# Mutating a nanobody against a DUF1573 domain-containing protein

The target was a DUF1573 domain-containing protein from Capnocytophaga canis.

Target sequence: MSYKYFLIFLFLLISCQEKKTKTGSVKQASRSVEYEVSEGVLEPKRNRIKIQNVKKGERLVQRFILSNTGTEMVRILGNDASCNCTEVLISKKEIQPTDTISVQMIIETSDKEVGNHNVNTVLTTNGKQKFYNLEIDFTVVTND

Starting nanobody, numbered sequentially along the chain: EVQLVESGGGLVQAGGSLRLSCVASGINVGSHDMAWYRQPPGNERDWVATISRDFIIRADSVKGRFTVSRDNAKNTLYLQMNSLEPEDTATYYCWDFKGNIWGQGTLVTVSS

Structure prediction before any mutation:
Amino acid sequence: MSYKYFLIFLFLLISCQEKKTKTGSVKQASRSVEYEVSEGVLEPKRNRIKIQNVKKGERLVQRFILSNTGTEMVRILGNDASCNCTEVLISKKEIQPTDTISVQMIIETSDKEVGNHNVNTVLTTNGKQKFYNLEIDFTVVTND
Amino acid sequence: EVQLVESGGGLVQAGGSLRLSCVASGINVGSHDMAWYRQPPGNERDWVATISRDFIIRADSVKGRFTVSRDNAKNTLYLQMNSLEPEDTATYYCWDFKGNIWGQGTLVTVSS
């Protein structure tokens, strides 16, 4: 019986024993997924867009571009828009070093009064900066 | 009006445990992304943990020792701190990013 087969046999026994789950208490199971931190750095090219002369009922489509200028992958964990009028589309949620993403905001203006408005979305990430605020200011005018 | 009130800080010996509470009013902690930060004496405010409806993330320095949770019925965010070290000495703040609202903080002092 060679030493090699003894080590393989011992490894299999240890694998069976490790399933005792003595480590499970830290993972409070109910039940957010836990993510790891990253040293990645998302940098937005801009974090605020201003639009004038929006006609009521117009559907606004605007994009924010963010780049990962760090050395690790960054994950977007979630987003939260300021009003139900806003849909947020994110091109991908895992951003490799040197890569970019787009965050598209689609705003329905049917229920917006004439005048100035602000909408935003907040991104939550695992990178060096945890939260990003992306804002759109727009002015609604009358339709002819 | 949104308010966050932290409590549960105090003096504890190294190796000890504390549970911090953040009671919210004017928001629903179950639907907001919330965070714990801490400010060591004479230092900048450091991120500790984030909790949302769908995820948790903790700083590497507190993994295995700190647990973040919430009780939606009490509208309260918790930070359970175990195996405390002198380096954990700080004023601890809860934070609601969407509203940009901070609590007043609660001081934790860990003695050797």

Every structure and binding outcome described here came from computation, not from experiment.

## 1. R53M/F55L

The first mutant altered two residues in the binder's CDR2. R53 had made a backbone hydrogen bond to target S32, and F55 had rested against target Y35, L77 and T124. R53M/F55L was predicted to bind far more weakly than the starting design, which remained the incumbent, or best design so far. No reliable binding pose emerged. Leucine may have covered the target less fully than the aromatic ring, but the two mutations could not be judged separately.

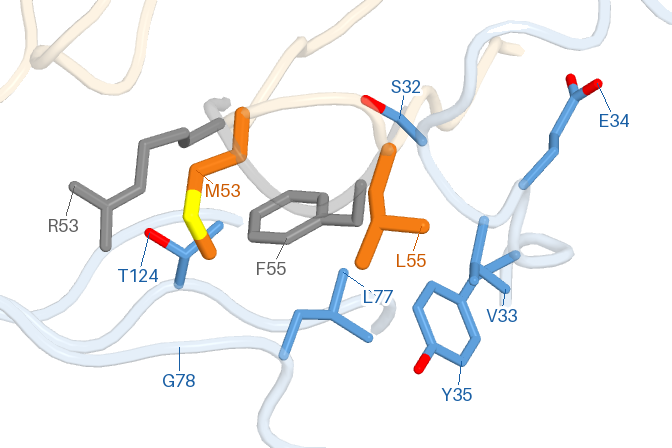
R53M/F55L is laid onto the earlier pose near target S32, Y35, L77 and T124, with old side chains gray, new ones orange and target residues blue. Dashes in these pictures mark polar contacts in a single prediction; the description keeps to bonds found in a majority of the models.

## 2. F55Y/R58Y

This mutant added a hydroxyl to binder F55 and replaced binder R58, which had formed a salt bridge with target E34. Under F55Y/R58Y, the modelled interaction was strongly disfavoured. The binder could not be placed with confidence, and loss of the charge pair was one possible cause.

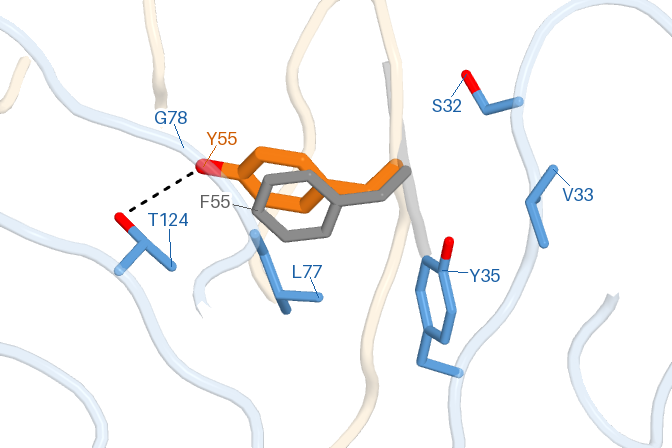
F55Y is shown beside target Y35, L77 and T124.

## 3. D54N/F55I

Here binder F55 was mutated together with D54, whose backbone had hydrogen-bonded to that of target V33. Predicted binding was greatly diminished by D54N/F55I, and no dependable complex was obtained. Asparagine could in principle have kept the backbone bond, so the missing ring or the missing charge seemed a likelier cause.

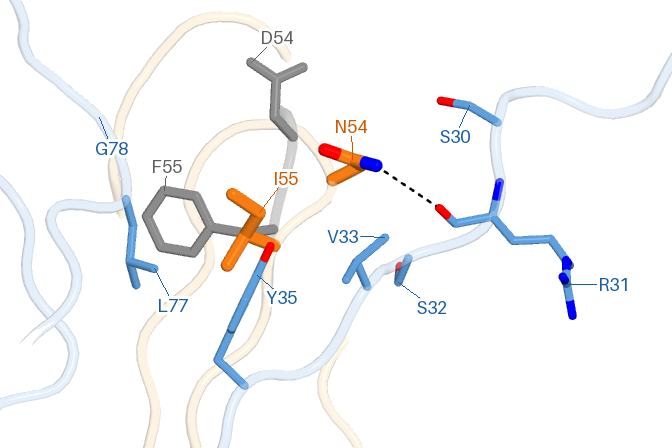
D54N/F55I is shown with target S32, V33, Y35 and L77.

## 4. I56P/F97T

Binder I56 had touched target S32 and paired its backbone with target V33 and Y35, while F97, in CDR3, had lain against target V122 and F131. In the I56P/F97T mutant, the computed interaction was severely weakened, leaving the pose uncertain. Proline lacks an amide hydrogen and could have broken the backbone pairing, although the smaller, polar residue at 97 may also have contributed.

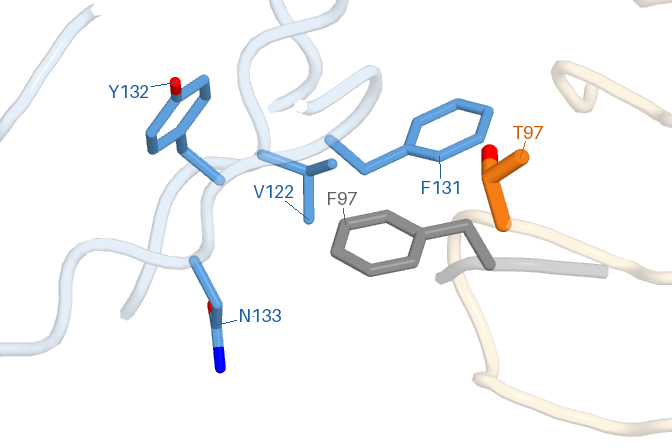
F97T is laid onto the earlier pose near target V122, F131 and Y132.

## 5. I57L

Binder I57 had sat among target Y35, E36, V37, L77 and N126. As far as predicted binding went, I57L was beneficial, and this mutant became the incumbent. Leucine kept all these neighbours except E36. Its different branching may have suited this partly hydrophobic patch, but the contacts alone did not explain the gain.

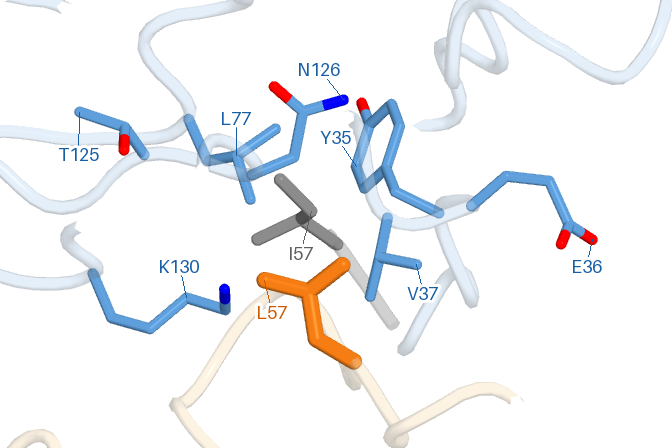
I57L is shown among target Y35, E36, V37, L77 and N126.

## 6. S52V

Binder S52 had only grazed target S32. The S52V mutant was expected to bind far more weakly than the incumbent, and it yielded no trustworthy pose. Since serine had made so little contact, its value perhaps lay in its small size or in its effect on the shape of CDR2.

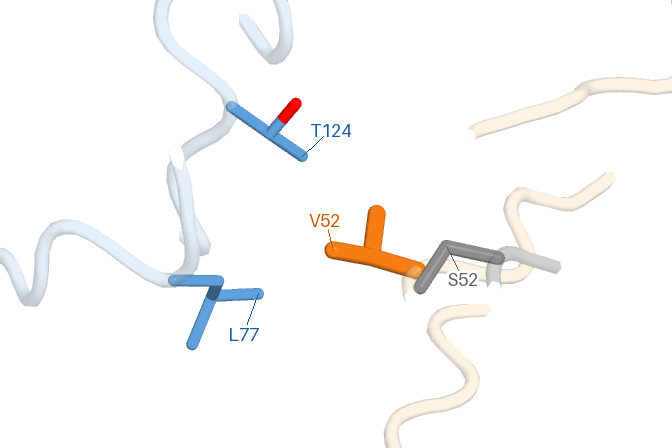
S52V is shown near target L77 and T124.

## 7. I56A

In the incumbent, binder I56 had leaned on target E34 while pairing its backbone with target V33 and Y35. Under I56A, the predicted interaction was disfavoured. Alanine retained the backbone bonds but no longer reached E34, and binder T50 lost contact with target F131. The larger side chain therefore seemed to add useful packing to the backbone pairing.

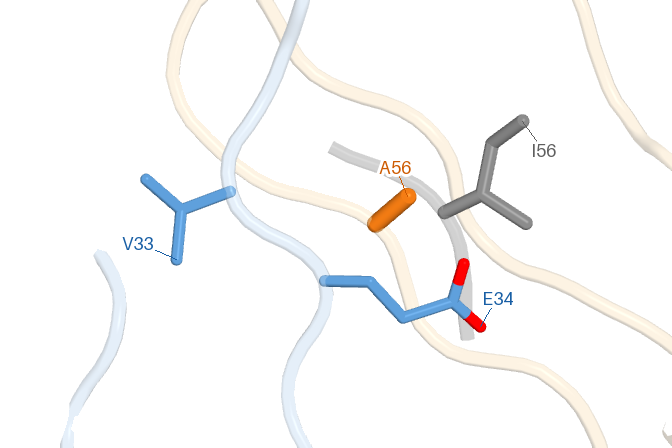
I56A is shown beside target V33 and E34.

## 8. R53F

Next examined was R53F, at a binder position that had merely brushed target S32 in the incumbent. Computed binding was essentially unaffected, and the mutation was not kept. F53 made a backbone hydrogen bond to S32. Such a bond needs no particular side chain, which probably explained the tolerance of so different a residue.

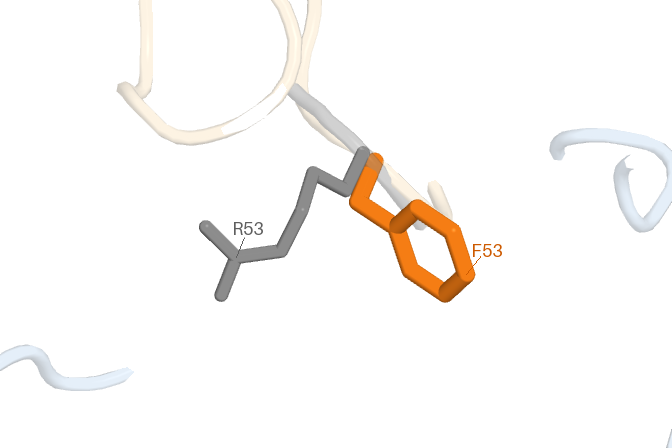
R53F is shown with no target residue close enough to be drawn.

## 9. T50F/K98A

Binder T50 had touched target F131, and binder K98 had lain against target D80 and formed a salt bridge with it. In the T50F/K98A mutant, the modelled interaction was greatly weakened, and no reliable pose was found. Crowding at position 50, loss of the charge pair, or both could have been responsible.

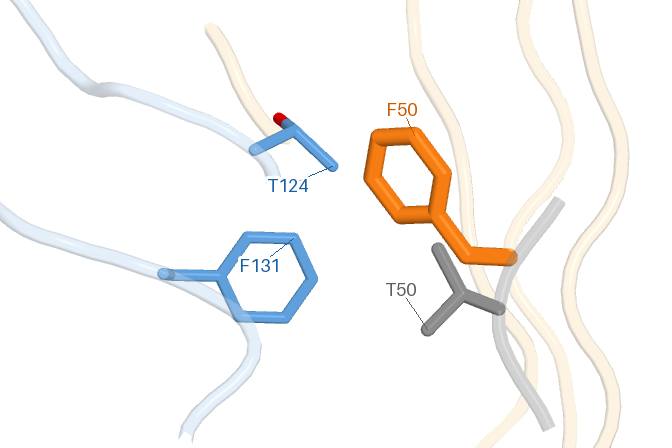
T50F is shown with target T124 and F131.

## 10. D54Y/R58Y

Tyrosines replaced binder D54, the backbone partner of target V33, and binder R58, the salt-bridge partner of target E34. For predicted binding, D54Y/R58Y was highly detrimental, and the binder's placement was uncertain. Both mutants containing R58Y had thus fared badly, suggesting that the salt bridge mattered, although neither isolated it.

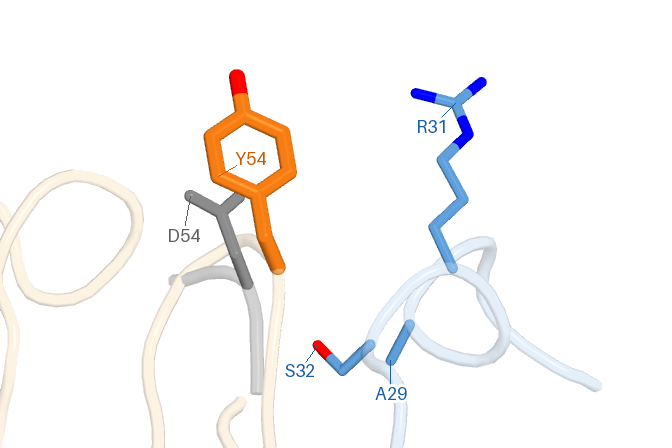
D54Y is shown near target A29, R31 and S32.

## 11. F97I

The ring of binder F97 had contacted target V122, F131 and Y132. The F97I mutant was predicted to bind more strongly and became the incumbent, now carrying I57L/F97I. Isoleucine kept V122 and F131 but gave up Y132. Binder D33 also lost a hydrogen bond to target T124, and binder A35 lost contact with target F131. These losses did not explain the improvement, though a compact hydrophobic side chain may have fitted more comfortably.

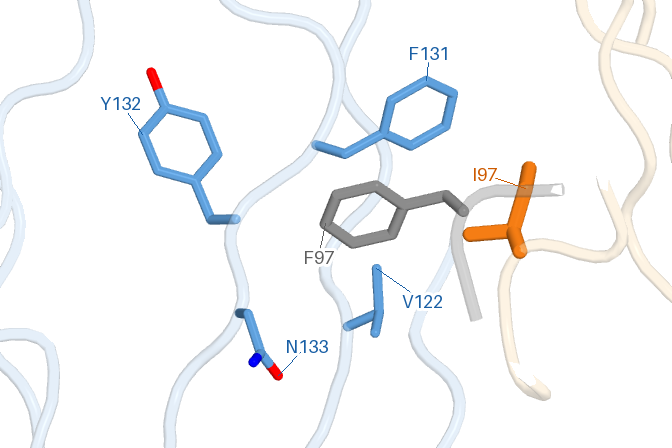
F97I is shown beside target V122, F131 and Y132.

## 12. S52F/L57I

In the new incumbent, binder S52 had made a backbone hydrogen bond to target S32, and binder L57 had touched target Y35, E36, V37, N126 and K130. Under S52F/L57I, the computed interaction was heavily disfavoured, with no dependable pose. Isoleucine at 57 had been compatible with the starting complex, so suspicion fell mainly on the bulky ring at 52.

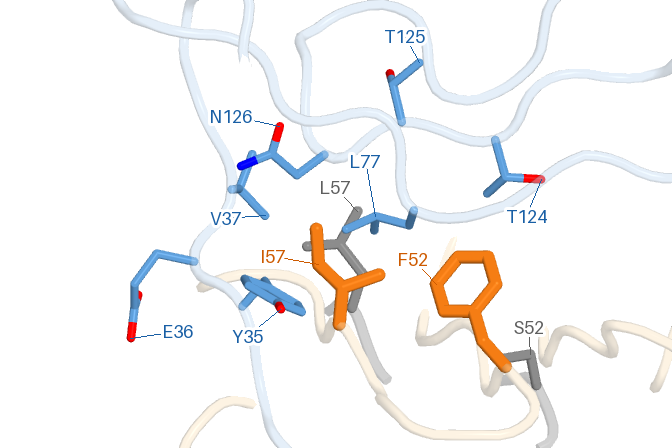
S52F/L57I is shown among target Y35, V37, L77, T124 and N126.

## 13. D54T/K98R

This mutant changed binder D54, paired with the backbone of target V33, and binder K98, which by now touched target D80 without a salt bridge. Predicted binding was about unchanged by D54T/K98R, and the incumbent stayed. The pose shifted, T54 kept the backbone bond, and R98 both contacted D80 and formed a salt bridge with it. Aspartate was apparently dispensable at 54, and the added charge pair brought no evident net gain.

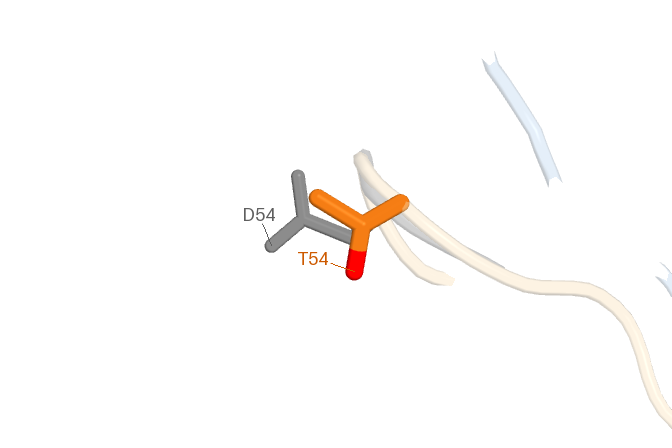
D54T is shown with the old binder laid onto the new pose and no target residue close enough to be drawn.

## 14. S52V

S52V was tried again, this time in the I57L/F97I binder, where serine had made its backbone bond to target S32. In this mutant, the modelled interaction was greatly weakened. Valine pressed against target L77 and T124, while binder R53 lost its backbone hydrogen bond to target S32. The extra bulk probably displaced the loop, so that new packing came at the expense of existing bonds.

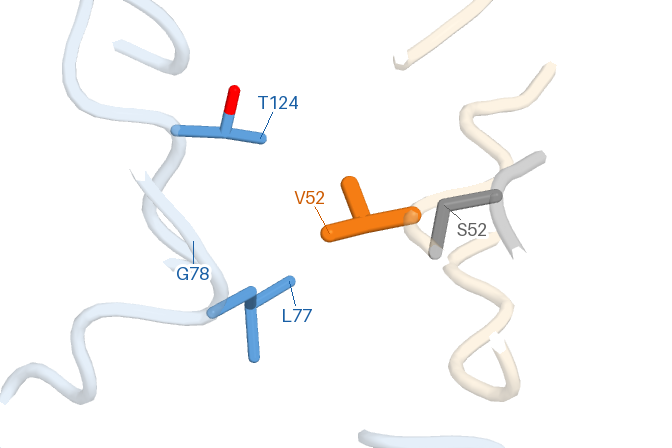
S52V is shown beside target L77, G78 and T124.

## 15. T50F/R53D

Binder T50 had rested on target F131, and binder R53 had made a backbone bond to target S32. As far as computed binding went, T50F/R53D was very detrimental. D53 kept the bond and F50 reached both target T124 and F131, but binder F55 lost contact with T124. The new ring may have crowded F55, consistent with the other T50F mutant, although the charge reversal at 53 could not be excluded.

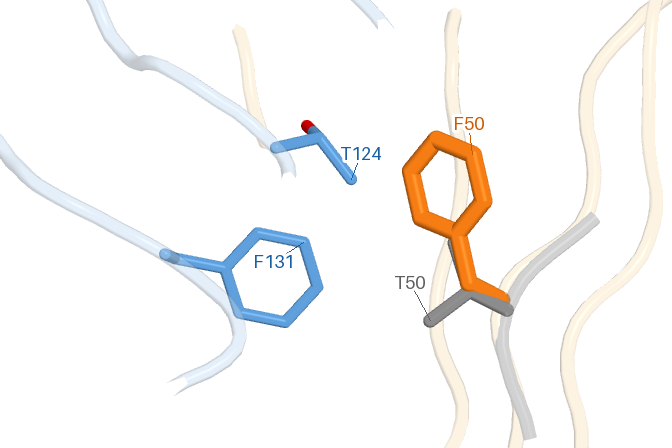
T50F is shown near target T124 and F131.

## 16. F55Y

Binder F55, lying against target Y35, L77 and T124, was now mutated alone. F55Y was expected to bind on a par with the incumbent and was not adopted. Tyrosine kept the same partners, while binder T50 lost target F131 and binder D60 came near the like-charged target E39. An aromatic ring seemed to serve with or without a hydroxyl, pointing to R58Y as the likelier problem in mutant 2, albeit in a different background.

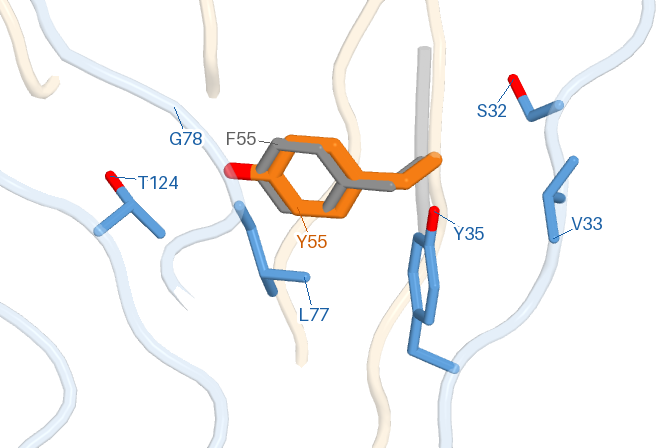
F55Y is shown with target Y35, L77 and T124.

## 17. S52T/L57I

Binder S52 had bonded to target S32, and binder L57 had occupied the patch around target Y35 and V37. Under S52T/L57I, the predicted interaction was disfavoured. T52 hydrogen-bonded to the backbone of target L77 and touched L77 and T124, while I57 contacted target V37, L77 and N126. Binder D33 gained packing and a backbone bond with target D80, binder F55 traded target T124 for V33, and binder R53 lost its bond to target S32. As with valine, a larger residue at 52 seemed to rearrange the loop, though L57I may have shared the blame.

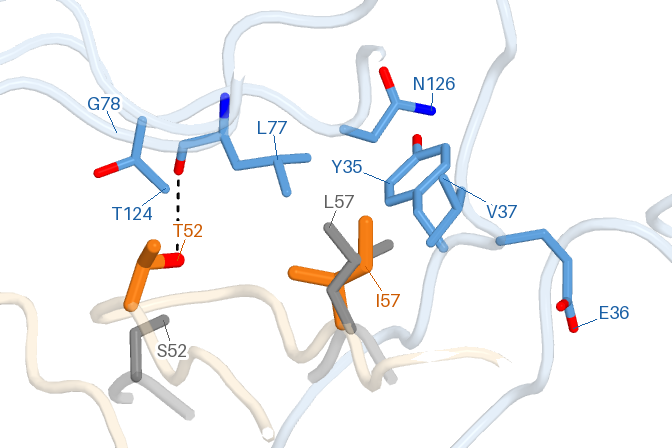
S52T/L57I is shown among target Y35, V37, L77, T124 and N126.

## 18. D33N/L57I

Here L57I was paired with D33N in CDR1. Binder D33 had sat close to the similarly negative target D80, and binder L57 had touched target Y35, E36, V37, N126 and K130. Predicted binding was enhanced by D33N/L57I, and the mutant became the incumbent. N33 packed against D80 and hydrogen-bonded to it, while I57 exchanged target K130 for L77. Replacing repulsion with a hydrogen bond was a plausible explanation, but neither mutation was tested alone in this background.

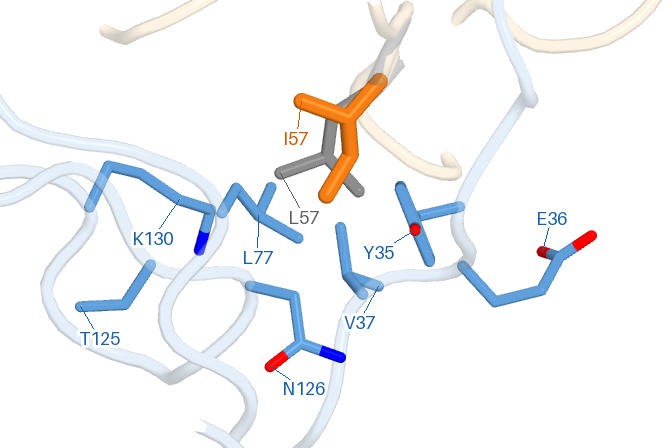
L57I is shown with target Y35, E36, V37, L77, N126 and K130.

## What the target wants from a binder

Mutant 18 was the best design overall, with a confidently modelled interface and far better predicted binding than the start. Because position 57 had returned to isoleucine, it differed from the starting nanobody only by D33N/F97I.

Final sequence: EVQLVESGGGLVQAGGSLRLSCVASGINVGSHNMAWYRQPPGNERDWVATISRDFIIRADSVKGRFTVSRDNAKNTLYLQMNSLEPEDTATYYCWDIKGNIWGQGTLVTVSS

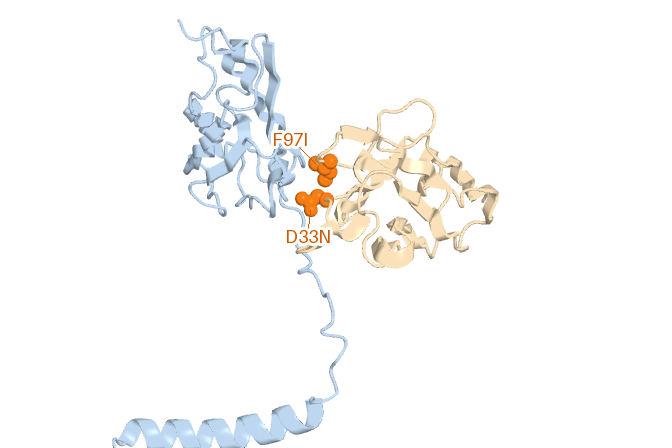
The final complex is shown with the target pale blue, the binder pale orange and the D33N/F97I side chains as orange spheres.

The predictions favoured an interface built around CDR2. Binder positions 54 and 56 paired their backbones with the target loop at V33 and Y35, and isoleucine served better than alanine at 56. Position 55 suited an aromatic ring, phenylalanine or tyrosine, against target Y35, L77 and T124. Position 57 took leucine or isoleucine, with the preference possibly depending on the other mutations. Binder R58 and K63 supplied positive charges opposite target E34 and E36. Positions 53 and 54, which bonded through their backbones, tolerated some substitution.

Beyond that loop, the predictions favoured hydrophobic cover for target F131, provided by binder Y37, W47, T50, W95 and I97, with isoleucine preferred to phenylalanine at 97. Opposite target D80, the best design placed a neutral hydrogen-bonding residue at 33 and kept lysine at 98.

The clearest thing to avoid was enlarging binder S52, since every mutant that did so had weaker predicted binding, even when it gained contacts. On the less direct evidence of double mutants, the predictions also disfavoured phenylalanine at 50, aliphatic residues at 55, proline at 56 and tyrosine at 58.